Student: The target is an acetyltransferase from Pseudomonadota, possibly just one domain of it, and the binder is a 68-residue miniprotein.

Target: MSLSCTDSSCGSSCEERPLRLALRPIEAGDRELLFRIYASTREAERQLLDWAPVQWEAFLRQQFGFQHDQYMVAYQNPSFDLVLLEDEPVGRLYVDRRDDEIRVIDIALLEEFRCRGIGGRLLRTLIAEAETGGRFLGLHVEKNNPVLDFYRRLGFQEVVDRGVYLYMTRLPQHQGGAS

Starting binder: MSKYLKKILKEILKRLKKLLREARKKGDSERERIIEKQLDFLDDFIKKNPGDEKLIEIVFYRFYKNFF

Modelled complex:
Amino acid sequence: MSLSCTDSSCGSSCEERPLRLALRPIEAGDRELLFRIYASTREAERQLLDWAPVQWEAFLRQQFGFQHDQYMVAYQNPSFDLVLLEDEPVGRLYVDRRDDEIRVIDIALLEEFRCRGIGGRLLRTLIAEAETGGRFLGLHVEKNNPVLDFYRRLGFQEVVDRGVYLYMTRLPQHQGGAS
Amino acid sequence: MSKYLKKILKEILKRLKKLLREARKKGDSERERIIEKQLDFLDDFIKKNPGDEKLIEIVFYRFYKNFF
């Protein structure tokens, strides 16, 4: 999971009209932008390593290439989107829609757009879609990632321990309808 | 390298080798080359960074994530 914080400041407390959030399918010309989004999720790791900036960027371009190529061929019914805030790219949202599951492959925001409730808005939109279609929502998150509490508050539960990553799911439910 | 990291590496290699077999069956030369580059990277990386547990952890976790 590529969010650098729990995004606990979700827009539910906002009194102003929220900025417009939209999705646009990625295009071949977006590769450099997608790399910059990917690289923004790796800054904490850079600070832990004693590498020159040029060396670090070359490494990340190789790692991004491996991830990108794998994602493009690994999924049956994927949507690979850029996240736009007032028409400006601020992140990516990759989803694979299956018969019984909407799988979040990756959700990532540029650093300056984290902790503003955007991640929560994206997930709540997917939650609503999953509820309407009777599907569960699934994702993988690193065990020590603080975002775990955020997913739990959204109703995700641990299902499978994959060592490094937990597979979590949120079963379809209507929060207002149950009470 | 720790026992835990060795286990993660085994899982990464298993998944890459499976994908390589599938690419070969389909005759997908571009996909085959891409997977072989990843396998070559991992082999070379481990040989060149034998004691850097944190770097190894970072690389292996990211490779493993790519399968989900």

What is the site like?

Tutor: The target's helices present greasy Leu49, Phe59, Phe66 and Val73 among polar residues such as Arg42, Glu45 and Gln70, while its strands contribute Ile105, His140 and Tyr165. All structures and binding changes here come from prediction, not from the lab. Each round is compared with the parent, the best design so far.

Student: Does changing the binder's lysine 37 to histidine sacrifice binding strength?

Tutor: Yes, predicted strength is sacrificed. Either side chain, on the second helix, only grazes target Phe66, so local contacts explain little. The binder shifts, however, and its Tyr4 and Tyr61 lose hydrogen bonds to the backbone of target Val164 and Tyr165.

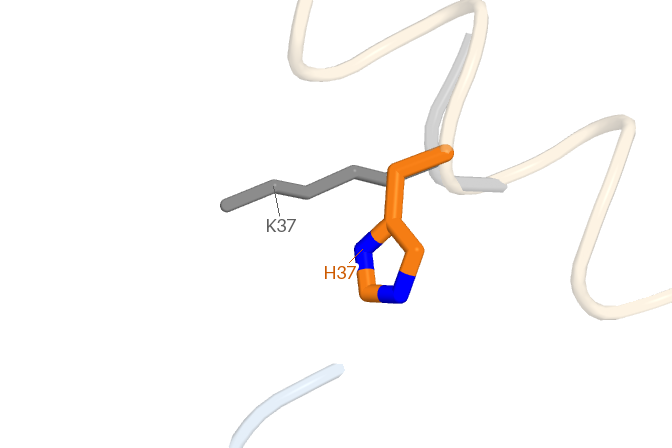
Lysine 37 to histidine, with the old binder overlaid on the new pose: old side chains are gray, new ones orange and target residues blue, though none is near enough to appear here. Here and below, any dashes link polar atoms that lie close in one sampled model; the text counts only contacts that most of the models share.

Student: Is binding gained or reduced with isoleucine 34 to valine, tyrosine 64 to leucine and phenylalanine 68 to glutamine?

Tutor: Gained, by prediction, and this becomes the parent. Val34 touches target Val73 as well as Asp69, and Leu64 adds target Val164 to Tyr165. At the binder's tip, Gln68 gives up phenylalanine's contacts with target Tyr75 and Arg162 but hydrogen-bonds to His140 and the Arg103 backbone. A polar tip may suit that spot, though no substitution can be credited alone.

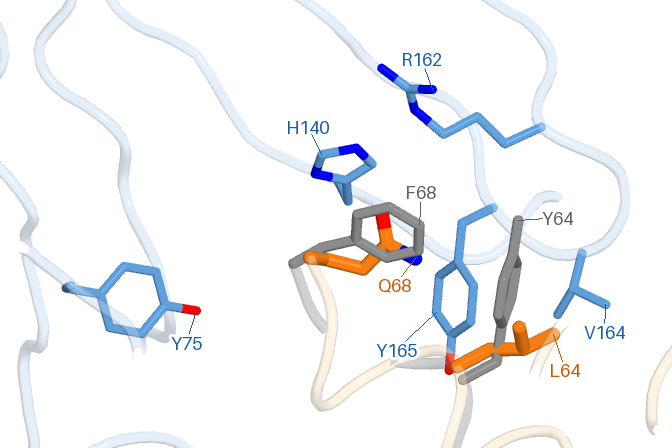
Phenylalanine 68 to glutamine and tyrosine 64 to leucine, near target Tyr75, His140, Arg162, Val164 and Tyr165.

Student: Where does the isoleucine 58 to glutamate variant land relative to the parent?

Tutor: Far below it, with no reliable complex predicted. Ile58, on the third helix, rests against target Glu45, Leu49 and Phe59. A carboxylate probably fares badly between greasy side chains and another negative charge.

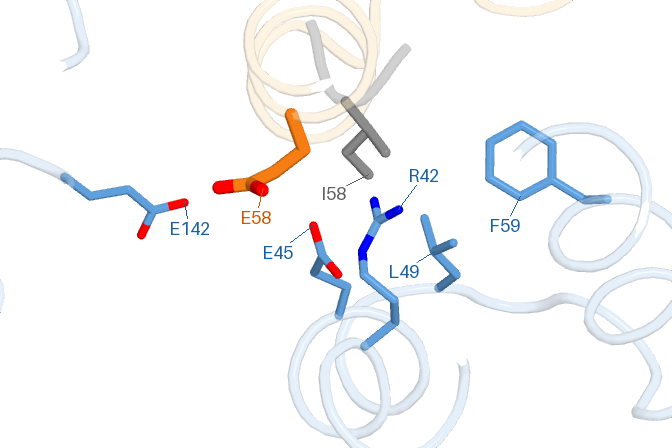
Isoleucine 58 to glutamate, with target Arg42, Glu45, Leu49, Phe59 and Glu142.

Student: What's the verdict on arginine 31 to lysine, valine 34 to isoleucine and isoleucine 58 to leucine?

Tutor: Unfavorable: weaker predicted binding. Lys31 keeps arginine's contact with target Val73, but Ile34 loses that residue and Leu58 loses target Phe59. Shape may matter even among similar side chains, though the blame cannot be divided.

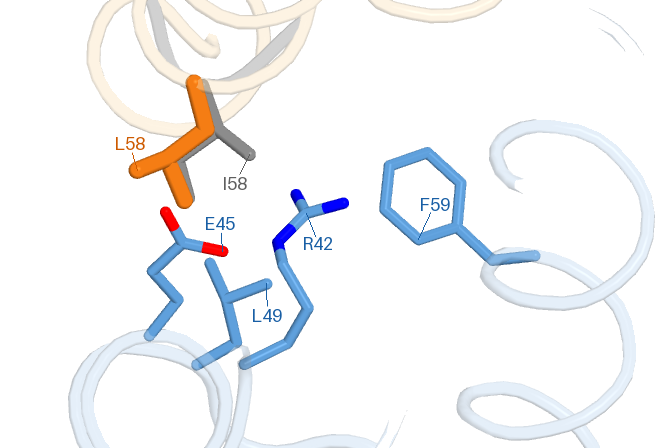
Isoleucine 58 to leucine, with target Arg42, Glu45, Leu49 and Phe59.

Student: If the parent acquires phenylalanine 41 to glycine, arginine 62 to histidine and asparagine 66 to leucine, which way would binding move?

Tutor: Sharply downward, most likely. Gly41 gives up nearly all of the ring's packing against target Gln62 and Phe66. His62 hydrogen-bonds to target Arg42 and Glu45 but loses arginine's salt bridge to the latter, and Leu66 cannot keep asparagine's hydrogen bond to target Gln67. Any of these could contribute.

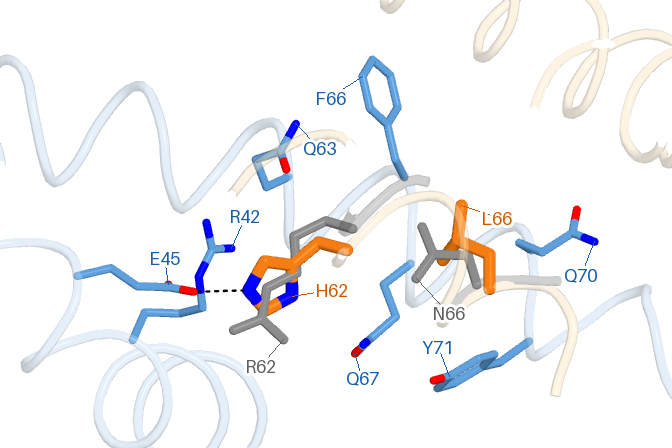
Arginine 62 to histidine and asparagine 66 to leucine, with target residues including Arg42, Glu45, Gln67 and Gln70.

Student: Would glutamate 30 to alanine be a step backward?

Tutor: No, the prediction is more like standing still, so the parent stays. Glu30 leans on target Val73 and alanine makes no lasting contact, which suggests that this touch is dispensable.

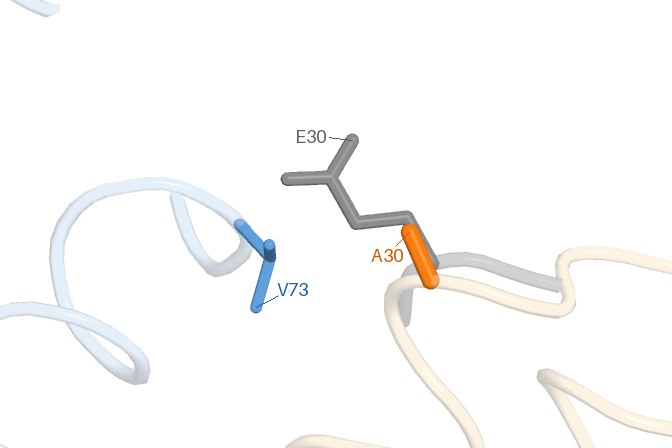
Glutamate 30 to alanine, with target Val73.

Student: Does glutamine 38 to leucine sacrifice binding strength?

Tutor: Yes, heavily: the prediction no longer settles on a dependable pose. Gln38 lies against target Phe66 while hydrogen-bonding to Gln70. Leucine is similar in size but lacks the amide, which is probably what this position needs.

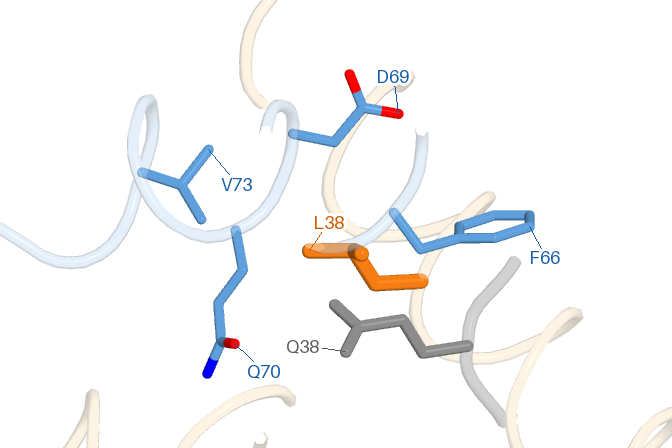
Glutamine 38 to leucine, with target Phe66, Asp69, Gln70 and Val73.

Student: Is binding gained or reduced with arginine 62 to tyrosine, phenylalanine 63 to asparagine and asparagine 66 to leucine?

Tutor: Greatly reduced in the model, with no trustworthy pose to inspect. The originals supply the salt bridge to target Glu45, packing against Phe66 and the hydrogen bond to Gln67. Binder Leu66 appears in both this round and an earlier steep drop, but never alone, so its role is unresolved.

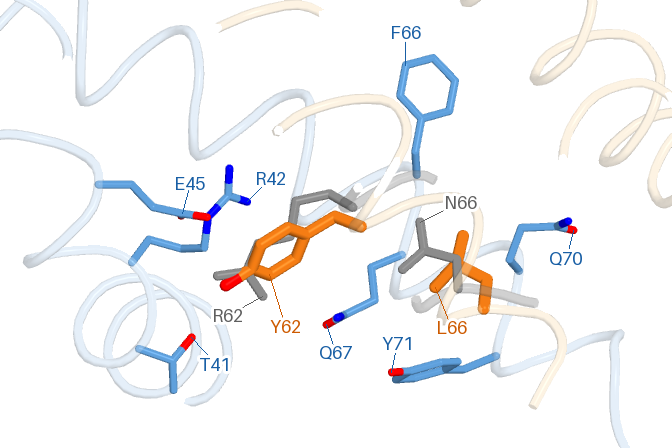
Arginine 62 to tyrosine and asparagine 66 to leucine, with target residues including Arg42, Glu45, Phe66 and Gln67.

Student: Where do isoleucine 58 to histidine, valine 59 to glutamine and lysine 65 to leucine land together?

Tutor: Far below the parent, as modelled. The binder shifts, with His58 and Gln59 leaving the greasy patch around target Phe59 for Glu142 and Gln63 respectively. Leu65 still touches target Tyr165 but loses lysine's salt bridge to Asp106 and hydrogen bond to the Ile105 backbone. Mismatched polarity at both places is a plausible cause.

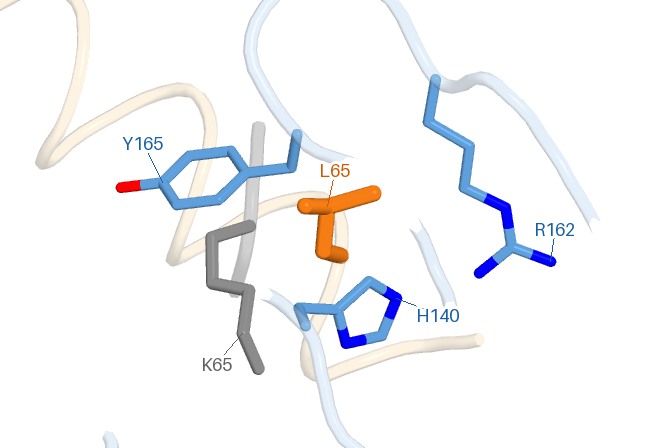
Lysine 65 to leucine, with the old binder overlaid on the new pose, near target His140, Arg162 and Tyr165.

Student: What's the verdict on isoleucine 35 to tyrosine?

Tutor: Favorable: stronger predicted binding, making this the parent. Ile35 has no steady partner, whereas the longer tyrosine reaches target Gln70. Binder Val34 and Asn66 also gain contacts with Gln70, and Arg31 hydrogen-bonds to the target's Val73 backbone, so the ring may help seat this whole region.

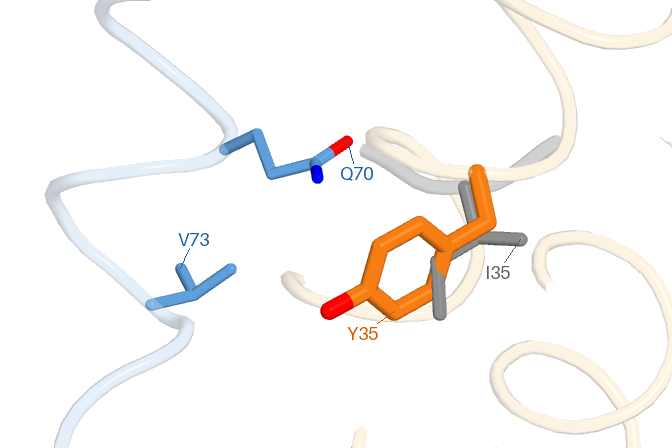
Isoleucine 35 to tyrosine, with target Gln70 and Val73.

Student: If this parent acquires glutamine 38 to isoleucine, which way would binding move?

Tutor: Steeply downward, most likely. Isoleucine keeps the packing against target Phe66 but loses the hydrogen bond to Gln70. Together with the leucine result, this suggests that greasy contact cannot replace the amide.

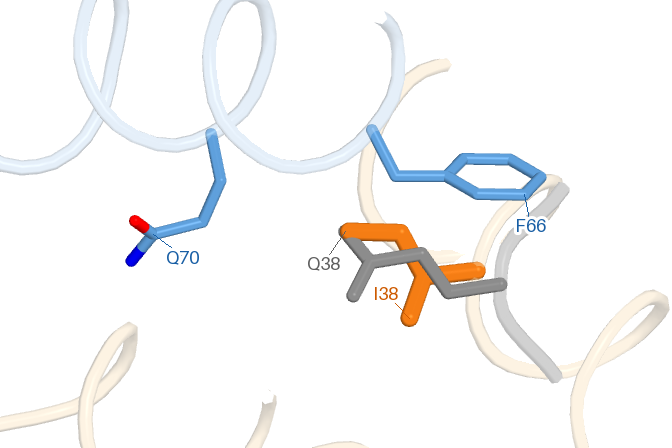
Glutamine 38 to isoleucine, with target Phe66 and Gln70.

Student: Would phenylalanine 67 to asparagine be a step backward?

Tutor: No, predicted binding holds level, and the parent stays. Packing against target Gln70 gives way to a hydrogen bond with it. That may offset losses elsewhere, including binder Lys65's bond to the target's Ile105 backbone.

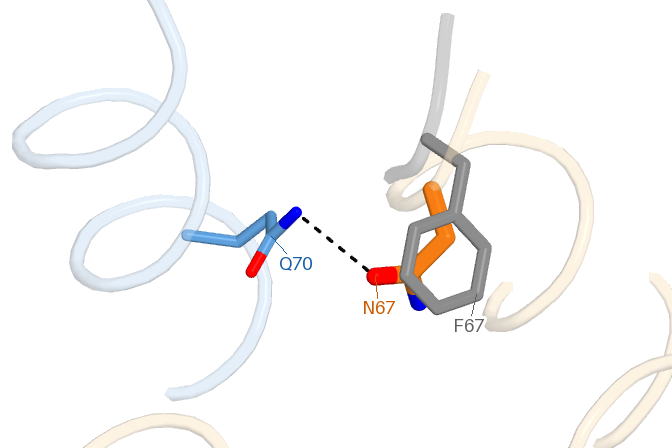
Phenylalanine 67 to asparagine, with target Gln70.

Student: Does lysine 37 to arginine sacrifice binding strength?

Tutor: No, predicted strength is preserved, though not improved, so lysine stays. It only brushes target Phe66 and Asp69, while arginine rests on the first and forms a salt bridge with the second. Exposed salt bridges often add little, perhaps because water competes for the charges.

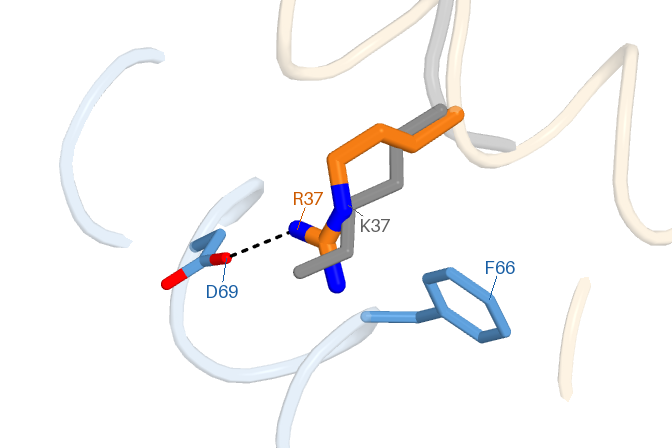
Lysine 37 to arginine, with target Phe66 and Asp69.

Student: Is binding gained or reduced with leucine 55 to phenylalanine?

Tutor: Neither; the prediction is essentially unchanged, and leucine is kept. Both side chains meet target Leu49, Trp51 and Phe59, so leucine apparently covers this patch well enough.

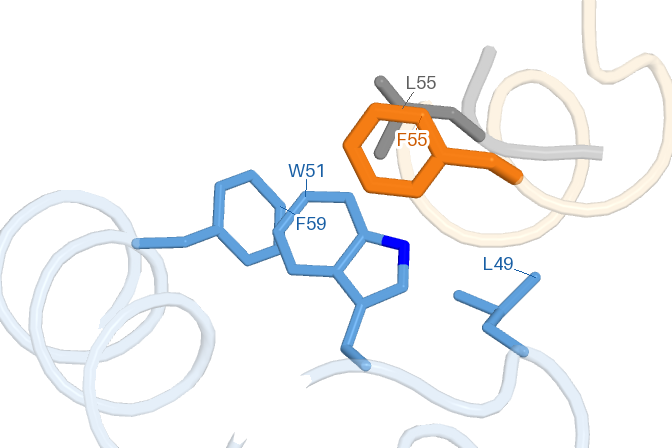
Leucine 55 to phenylalanine, with target Leu49, Trp51 and Phe59.

Student: Where does arginine 62 to aspartate land?

Tutor: Below the parent in predicted binding. Arginine sits near the like charge of target Arg42 but pairs with Glu45. Aspartate pairs with Arg42 instead, and binder Gln38 and Lys65 lose hydrogen bonds to the target. Arginine's reach and its link to Glu45 seem to outweigh the repulsion.

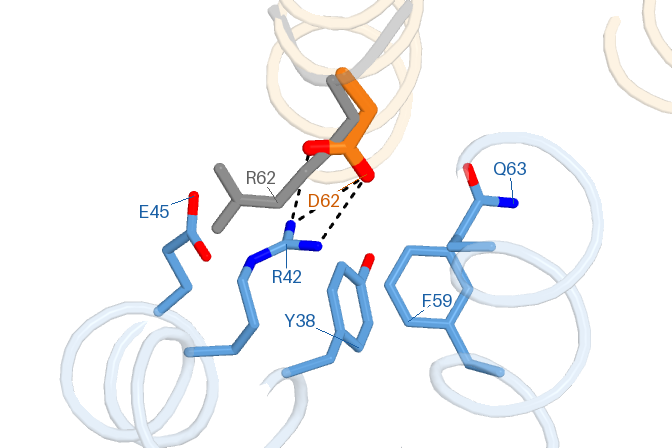
Arginine 62 to aspartate, with target Tyr38, Arg42, Glu45, Phe59 and Gln63.

Student: What's the verdict on arginine 31 to glutamine?

Tutor: Indifferent: no real predicted change, so the parent stands. Both residues lie against target Val73 and hydrogen-bond to its backbone, suggesting that the charge is unnecessary.

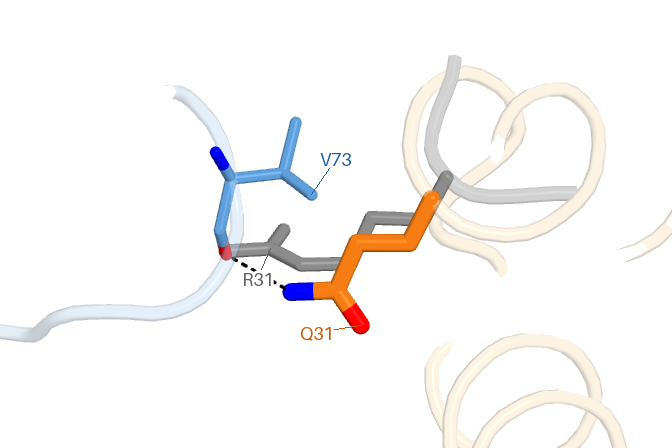
Arginine 31 to glutamine, with target Val73.

Student: If the parent acquires phenylalanine 67 to lysine, which way would binding move?

Tutor: Far downward, most likely. Lysine retains contact with target Gln70 and adds a hydrogen bond to it, so that contact doesn't explain the drop. Binder Asn66 loses its bond to target Gln67, and Leu64 leaves target Val164. Since neutral asparagine is tolerated, the added charge may be unsettling the helix end.

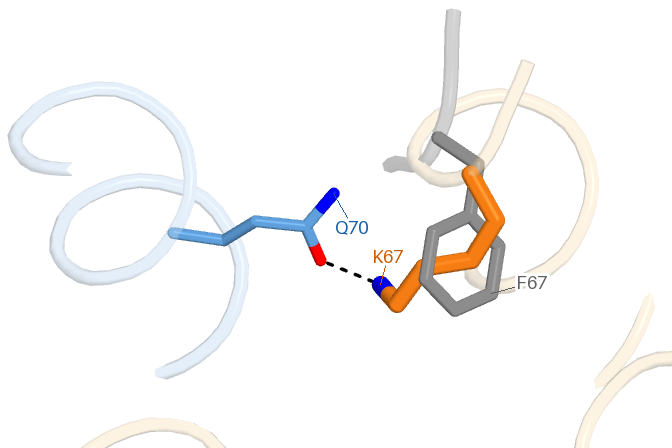
Phenylalanine 67 to lysine, with target Gln70.

Student: Which design is best overall?

Tutor: The one carrying valine 34, tyrosine 35, leucine 64 and glutamine 68. It is predicted to bind far better than the start, with a confidently modelled interface.

Its sequence is: MSKYLKKILKEILKRLKKLLREARKKGDSERERVYEKQLDFLDDFIKKNPGDEKLIEIVFYRFLKNFQ

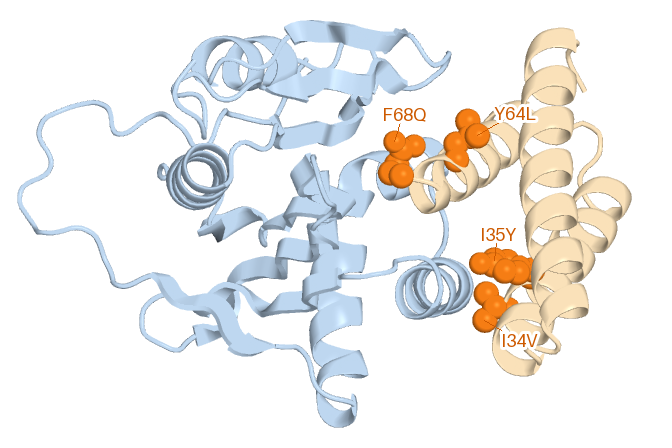
The final complex, with the target pale blue, the binder pale orange and side chains that differ from the start as orange spheres.

Student: So what does this target want from a binder?

Tutor: The predictions favor greasy side chains at binder positions 55, 58 and 59 against the target's Leu49 and Phe59 patch, especially isoleucine at 58. Around target Phe66 and Gln70, they favor glutamine's amide at binder position 38 and tyrosine's reach at 35, while arginine at 62 pairs with target Glu45.

Support for binder Phe41, Phe63, Lys65 and Asn66, and for Val34, Leu64 and Gln68, comes only from grouped substitutions. Binder positions 30 and 31 look more forgiving. The predictions argue against an acid at 58 or 62, a purely greasy residue at 38, histidine at 37 and lysine at 67.